The target was ribosome-associated translation inhibitor RaiA, from Pseudomonadota.

Target sequence: METPLQISFRNMDPSEAVEANVREKASKLERFFDRITSCRVVIEAPHRHHHKGKLYNVRIDLTVPGKELVVTHSGPGNHAHEDVYVAIRDAFGAAARQLEDHARKIREA

Starting antibody Fv, with VH and VL each numbered sequentially: VH: QVQLVESGGGVVQPGRSLRLSCAASGFTFSDYGMHWVRQAPGKGLEWVAIIRYDGSGKYYADSVKGRFTISRDNSKNTLHLQMNSLRAEDTAIYYCARVNGSGDGRGYDNGMDVWGQGTTVTVSS VL: QSVLTQPPSVSEAPRQRVTISCSGSSSNIGIFNVNWYQQFPGKAPKLLIYYNNKRPSGVSDRFSGSKSGTSASLAISGLQSEDEAYYYCAALDLDLAIEVFGGGTKLTVL

Here is the predicted structure of the unmutated complex.
Amino acid sequence: METPLQISFRNMDPSEAVEANVREKASKLERFFDRITSCRVVIEAPHRHHHKGKLYNVRIDLTVPGKELVVTHSGPGNHAHEDVYVAIRDAFGAAARQLEDHARKIREA
Amino acid sequence: QVQLVESGGGVVQPGRSLRLSCAASGFTFSDYGMHWVRQAPGKGLEWVAIIRYDGSGKYYADSVKGRFTISRDNSKNTLHLQMNSLRAEDTAIYYCARVNGSGDGRGYDNGMDVWGQGTTVTVSS
Amino acid sequence: QSVLTQPPSVSEAPRQRVTISCSGSSSNIGIFNVNWYQQFPGKAPKLLIYYNNKRPSGVSDRFSGSKSGTSASLAISGLQSEDEAYYYCAALDLDLAIEVFGGGTKLTVL
């Protein structure tokens, strides 16, 4: 991936497997959106002693010309995010939707 | 008039190579991304590869990755597909197609607005 | 099987309306624009609809496209015998990182 990519872990140790998955997803995103100038991903593990404290939170900050796009993918109704890889997949899907919506607005202007 | 013309198809044995060419005319070739799409006899369309307008990005379907190489020569207005280690399942009509919309990065999901007539590749013993 | 699902065939009488469906997922149609292609036997595909509902210059307004959720639809009104062709939907897929096509729908005008 040519675009600068930063990956951070919160409330968990860094994982090579998770980092590799994030790099793969970011590379696929760049394949379709070649005006991304930076990408930062923060992965936060669930807290102990929480009733529903098994949910991962994934934040993606993207910079494109003229705009910064932020995706935060956690929600009380999405128990599928107890799997960090599902949370990452869903966060990148949301990022792709925002990038596509941004591109559509530029075409329509 | 905008036109794409493929050539280089033929009948070959499995394991052999072919190089397809696509000649572009009537538009500024270097402004457009280009695809290869194939269609097996009696079957639907299958995407094969894409190359960005400046050649900076090349992407392939899993079924051809490692065997096929897409390339372009913007000075000659030509697109190429080098097909190595051909298999029977590569038998198809191969089309080159232009990304709908010029320039950087915003045209890839707007379809393919110009297609060549296709060139036939038959891989059989 | 095709990543995008289309009916294998549809048929309708002349001057009537027909709809061709295209069912995808949150990784393709749920994110990306849908394009439609028309293909006559022995001919190259032709772009019919792009960006979900836009028509290229020279395409009749009898053709219209729409997208909702993870599905798309091509509608053809005022059916004519020259509309007999195969119709393909297509979209990018983020997870596969490729362009995916539907299996195609053969339209017959009765």

All structures and binding effects described here were predicted by computation, and none was measured in a laboratory.

The first trial was VL Phe32Gly, in CDR-L1, where the phenylalanine rested against the target's Phe32 and Phe33. Predicted binding was much weaker, and the starting design remained the incumbent. The variant could not be placed reliably on the target. Glycine has no side chain, so the replacement probably emptied an aromatic cluster and may also have loosened the loop.

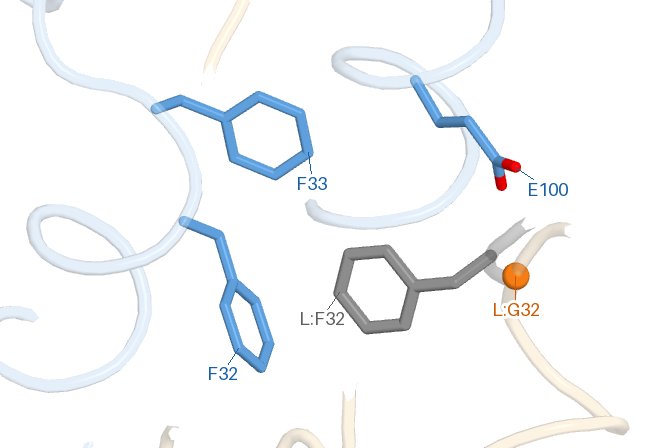
VL Phe32Gly with target Phe32, Phe33 and Glu100, showing the old side chain in gray, the new in orange and target residues in blue. Only one of the repeated predictions is pictured each time, with dashes for its possible hydrogen bonds; some don't hold up in repeat predictions, and the text doesn't count them.

The second trial, VL Leu94Ser, changed a CDR-L3 leucine that lay against target Leu29 and Phe32. It underperformed badly in silico and was discarded. Again, no dependable binding mode emerged. A small, polar serine is presumably a poor substitute for leucine in covering this hydrophobic face of the target's helix.

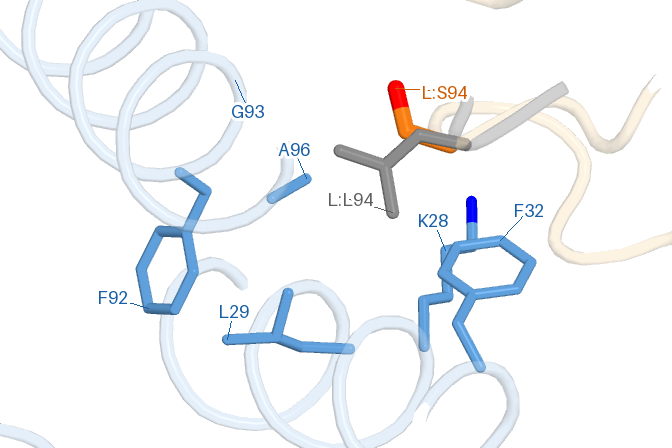
VL Leu94Ser with nearby target residues, including Leu29, Phe32 and Ala96.

In the third trial, VL Gly30Glu replaced a CDR-L1 glycine that only grazed target Arg97. The replacement was predicted to be neutral and was not kept. The glutamate likewise only brushed the arginine and formed no salt bridge. Opposite charges near each other guarantee little, probably because exposed side chains can be equally well satisfied by water.

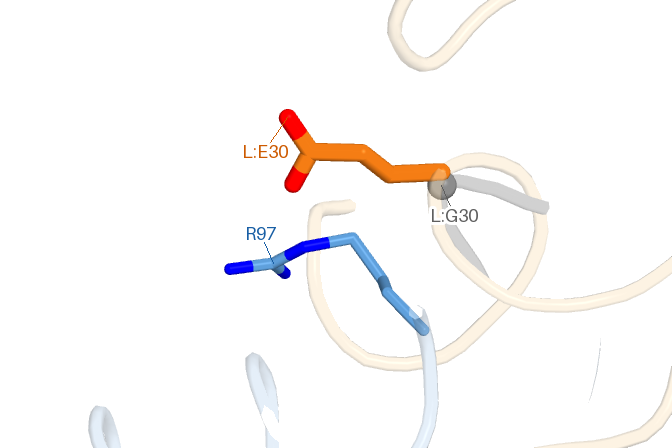
VL Gly30Glu beside target Arg97.

The fourth trial was VL Ala97Met. This CDR-L3 alanine sat against target Lys28 and Arg31, and its backbone hydrogen-bonded to Arg31. By the model, the variant was far less likely to bind, and the alanine stayed. The complex was too uncertain for contacts to be read, but a long side chain may not fit where the loop approaches the helix so closely.

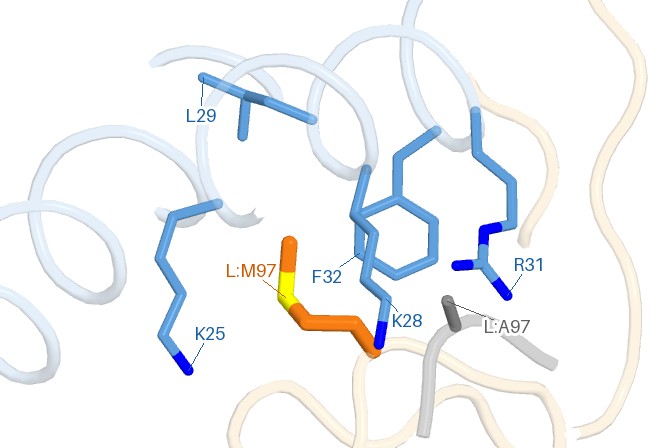
VL Ala97Met with nearby target residues, including Lys28, Arg31 and Phe32.

The fifth trial, VL Ala97Ile, put a branched side chain at the same point of contact with target Lys28 and Arg31. It was predicted to be strongly deleterious and was rejected. This variant also lacked a trustworthy pose. Since flexible methionine and stiffer isoleucine fared alike, the simplest inference was that the position had little room beyond a methyl group.

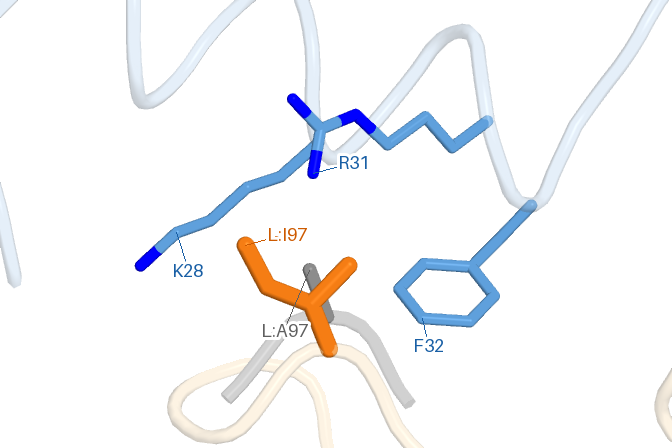
VL Ala97Ile with target Lys28, Arg31 and Phe32.

The sixth trial, VL Asp95Leu, altered a CDR-L3 residue whose backbone hydrogen-bonded to target Lys28. Predicted binding was weaker, so the incumbent stood. Leucine kept that bond, and the contacts therefore did not explain the decline. The aspartate may have offered a helpful negative charge near the lysine, or simply suited a water-exposed position better.

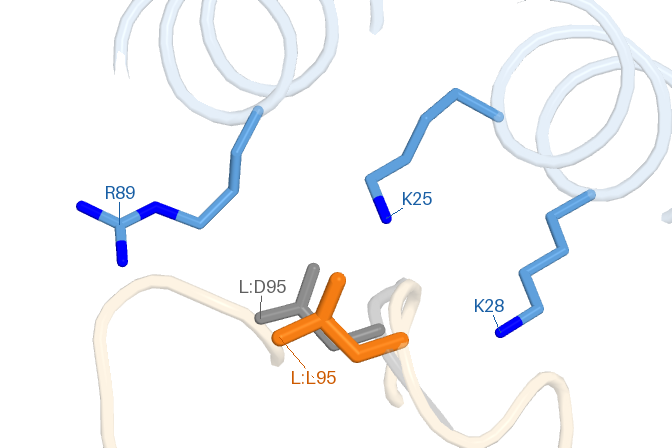
VL Asp95Leu with target Lys25, Lys28 and Arg89.

The seventh trial was VL Ile98Glu, at a CDR-L3 isoleucine that made only glancing contact with target Phe32. The variant outperformed the starting design in silico and became the incumbent. The glutamate's contact was just as marginal, leaving no direct explanation. An effect on loop shape, or a broad attraction to this lysine- and arginine-rich part of the target, was possible.

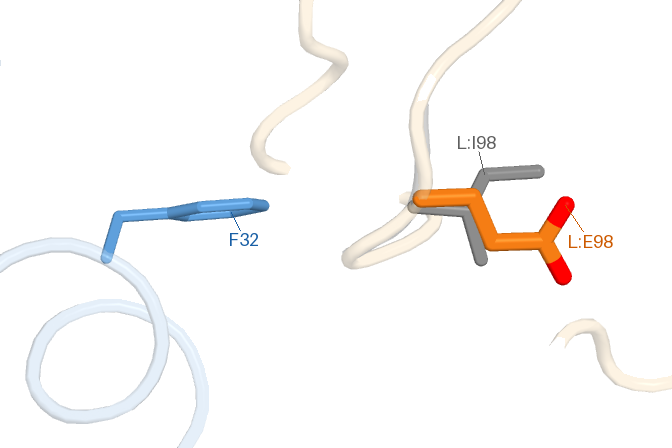
VL Ile98Glu beside target Phe32.

The eighth trial, VH Asp109Tyr, replaced a CDR-H3 aspartate that sat close to the like charge of target Glu100. Predicted binding was essentially unchanged, and the replacement was not adopted. The tyrosine found no lasting contact with the target. Removing a possible repulsion was apparently not enough in this background.

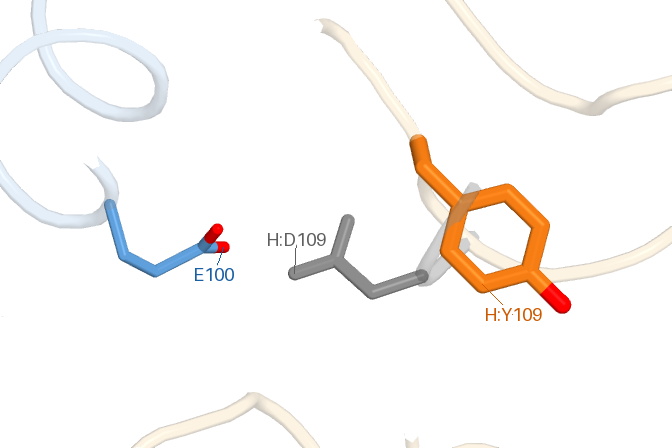
VH Asp109Tyr with target Glu100.

In the ninth trial, VH Gly103Pro changed a CDR-H3 glycine that had no consistent contact with the target. It performed about as well as the incumbent in silico and was set aside. The proline also stayed clear of the target. Proline restricts the backbone and can help hold a loop in its bound shape, but here the restriction seemed merely tolerated.

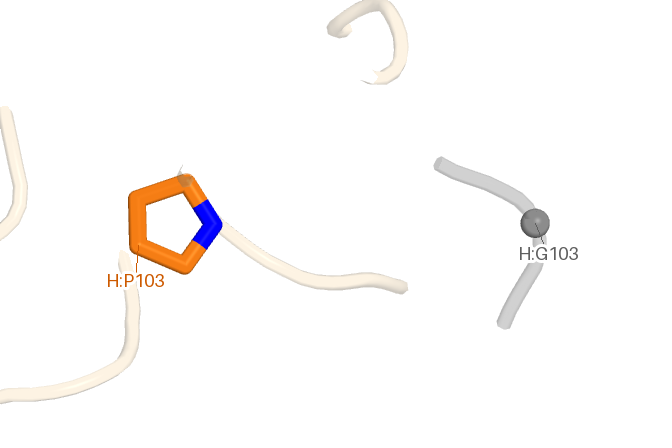
VH Gly103Pro, with the old binder laid onto the new pose and no target residue close enough to be drawn.

The tenth trial, VL Phe32Tyr, added a hydroxyl to the ring that lay against target Phe32 and Phe33. The replacement was predicted to be highly deleterious and was dropped. The tyrosine lost that aromatic packing and only skimmed target Ala96 and Glu100. VL Leu94 also lost its contact with target Phe32, although VH Tyr108 gained one with target Asp34. Together with the glycine result, this suggested a snug, nonpolar site that needed filling but could not accept a hydroxyl.

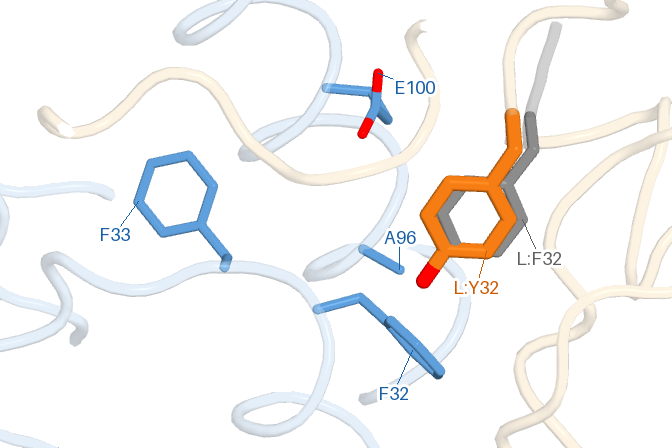
VL Phe32Tyr with target Phe32, Phe33, Ala96 and Glu100.

The eleventh trial was VL Asn33Ser, at a CDR-L1 asparagine that hydrogen-bonded to target Glu100. Predicted binding was stronger, and this variant, which also carried VL Ile98Glu, became the incumbent. Serine preserved the hydrogen bond with a shorter side chain, and new contacts appeared in CDR-H3. VH Arg106 formed a salt bridge with target Asp34, VH Tyr108 settled against the same aspartate, and VH Asp109 paired with target Arg107. The smaller residue may have made room for the neighboring loop to engage.

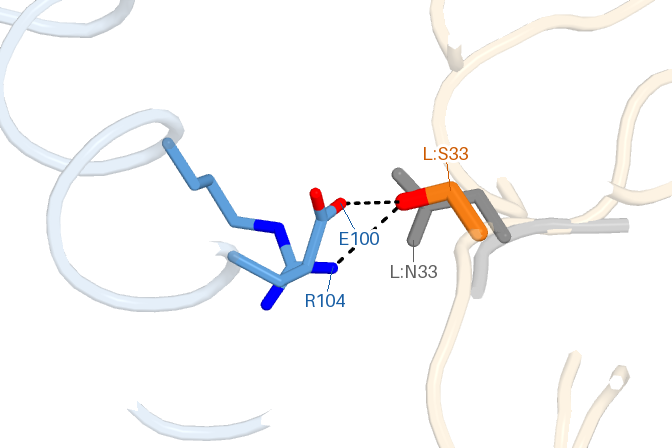
VL Asn33Ser with target Glu100 and Arg104.

The twelfth trial, VH Arg106Ser, changed the CDR-H3 arginine that now formed a salt bridge with target Asp34. The variant was less likely to bind, by the model, and the arginine was retained. Serine made only faint contact with target Asp34, Ala103 and Arg107. VH Tyr108 gained packing against target Phe32, but this apparently did not make up for the lost charge pair.

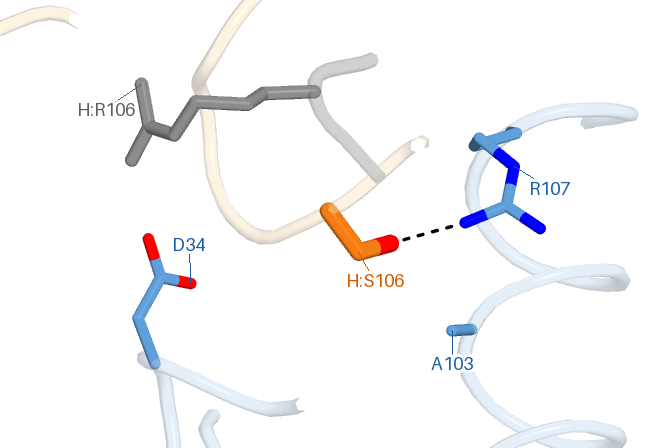
VH Arg106Ser with target Asp34, Ala103 and Arg107.

The thirteenth trial revisited VH Asp109Tyr, now with VL Ser33 present. In this incumbent, the aspartate formed a salt bridge with target Arg107 while pressing against the like-charged target Glu100. The replacement was predicted to be beneficial and gave a new incumbent. The tyrosine lay against target Asp34 and hydrogen-bonded to it, while its backbone bonded to the backbone of target Phe32.

The surrounding loop contacts changed too. VH Asn100 gained a hydrogen bond to target Arg107, VH Gly107 made a backbone-to-backbone bond with target Asp34, and VH Tyr108 met target Phe32 while losing a hydrogen bond to Asp34. The salt bridges from VH Asp104 to target Arg35 and from VH Arg106 to target Asp34 disappeared. The new fit, with relief from repulsion, presumably outweighed those losses. The same replacement had been neutral before VL Asn33Ser, which illustrated why an edit can be worth retesting once its surroundings change.

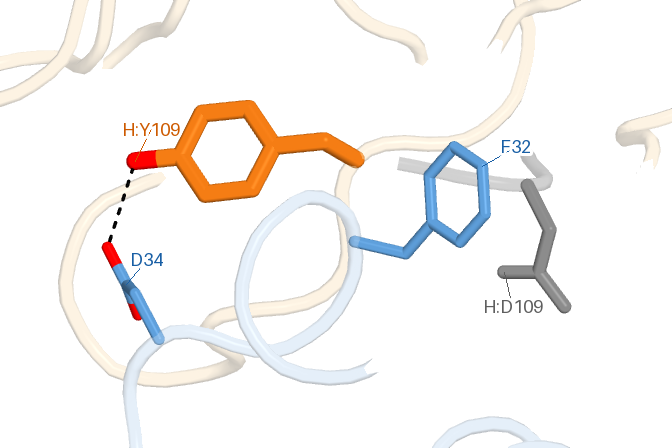
VH Asp109Tyr with target Phe32 and Asp34, the old binder laid onto the new pose.

The fourteenth trial, VL Leu92Ile, exchanged a CDR-L3 leucine in contact with target Phe32 for its isomer. It was predicted to be neutral, and the incumbent was kept. Isoleucine maintained the contact, although VL Phe32 and VL Leu94 both lost theirs with that target ring. The different branching seemed to redistribute the packing without improving it.

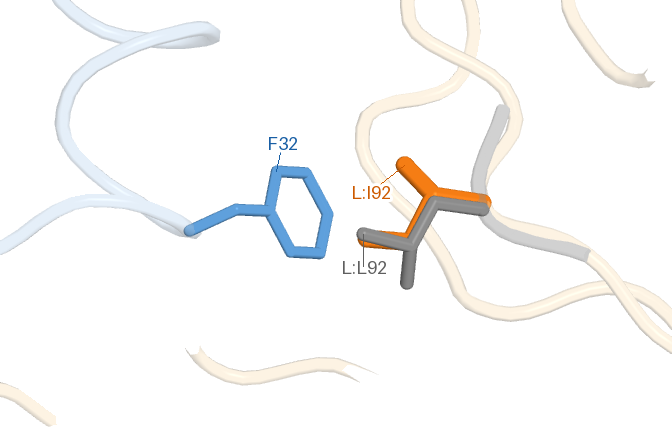
VL Leu92Ile beside target Phe32.

The fifteenth trial was VL Ile31Lys, in CDR-L1, where the isoleucine covered target Gly93, Ala96 and Arg97. It underperformed the incumbent by a wide margin in silico and was not carried forward. Lysine kept the packing against Gly93 but brought its positive charge close to Arg97. Farther away, VH Arg52 traded a bond to the backbone of target Glu30 for a salt bridge with that residue and a bond to the backbone of target Asp34, which VH Tyr53 also reached. The hydrogen bonds from VH Asn100 to target Arg107 and from VH Tyr109 to target Asp34 were lost. Repulsion and poorer hydrophobic cover probably unsettled the whole interface.

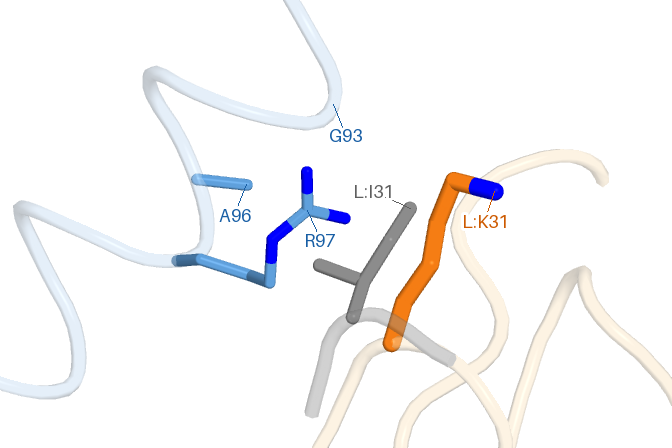
VL Ile31Lys with target Gly93, Ala96 and Arg97.

The best design overall was therefore VL Ile98Glu + VL Asn33Ser + VH Asp109Tyr. Its predicted binding was much stronger than that of the starting design, and its interface was modelled with confidence.

Final design: VH: QVQLVESGGGVVQPGRSLRLSCAASGFTFSDYGMHWVRQAPGKGLEWVAIIRYDGSGKYYADSVKGRFTISRDNSKNTLHLQMNSLRAEDTAIYYCARVNGSGDGRGYYNGMDVWGQGTTVTVSS VL: QSVLTQPPSVSEAPRQRVTISCSGSSSNIGIFSVNWYQQFPGKAPKLLIYYNNKRPSGVSDRFSGSKSGTSASLAISGLQSEDEAYYYCAALDLDLAEEVFGGGTKLTVL

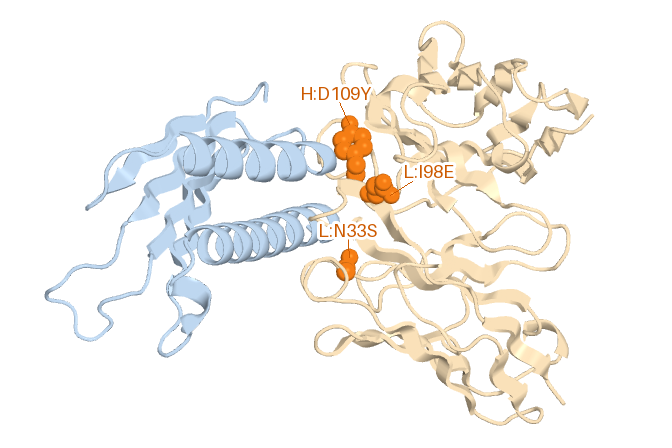
The whole final complex, with the target in pale blue, the binder in pale orange and side chains that differ from the start as orange spheres.

The predictions favored close, nonpolar cover of the patch around target Leu29, Phe32, Phe33 and Ala96. This called for phenylalanine at VL 32, leucine at VL 94, leucine or isoleucine at VL 92, and isoleucine at VL 31, with a small alanine at VL 97 against target Lys28 and Arg31. Acidic residues were preferred at VL 95 and VL 98, for reasons the contacts did not reveal.

Around that patch, the predictions favored neutral hydrogen-bonding side chains. Serine at VL 33 addressed target Glu100, joined in the final model by VH Tyr108 and VH Asn110. With that serine in place, tyrosine at VH 109 suited target Phe32 and Asp34. Arginine was preferred to serine at VH 106, though this was tested only while it still paired with target Asp34. VH Arg52 and VH Tyr59 lay along target Glu30 and Arg31, and VL Tyr50, Tyr51 and Lys54 met target Arg107, Arg104 and Glu108, respectively, but none of these was varied.

The changes to avoid, by the model, were shrinking the hydrophobic anchors or making them polar, enlarging VL Ala97, and placing a positive charge at VL 31 beside target Arg97.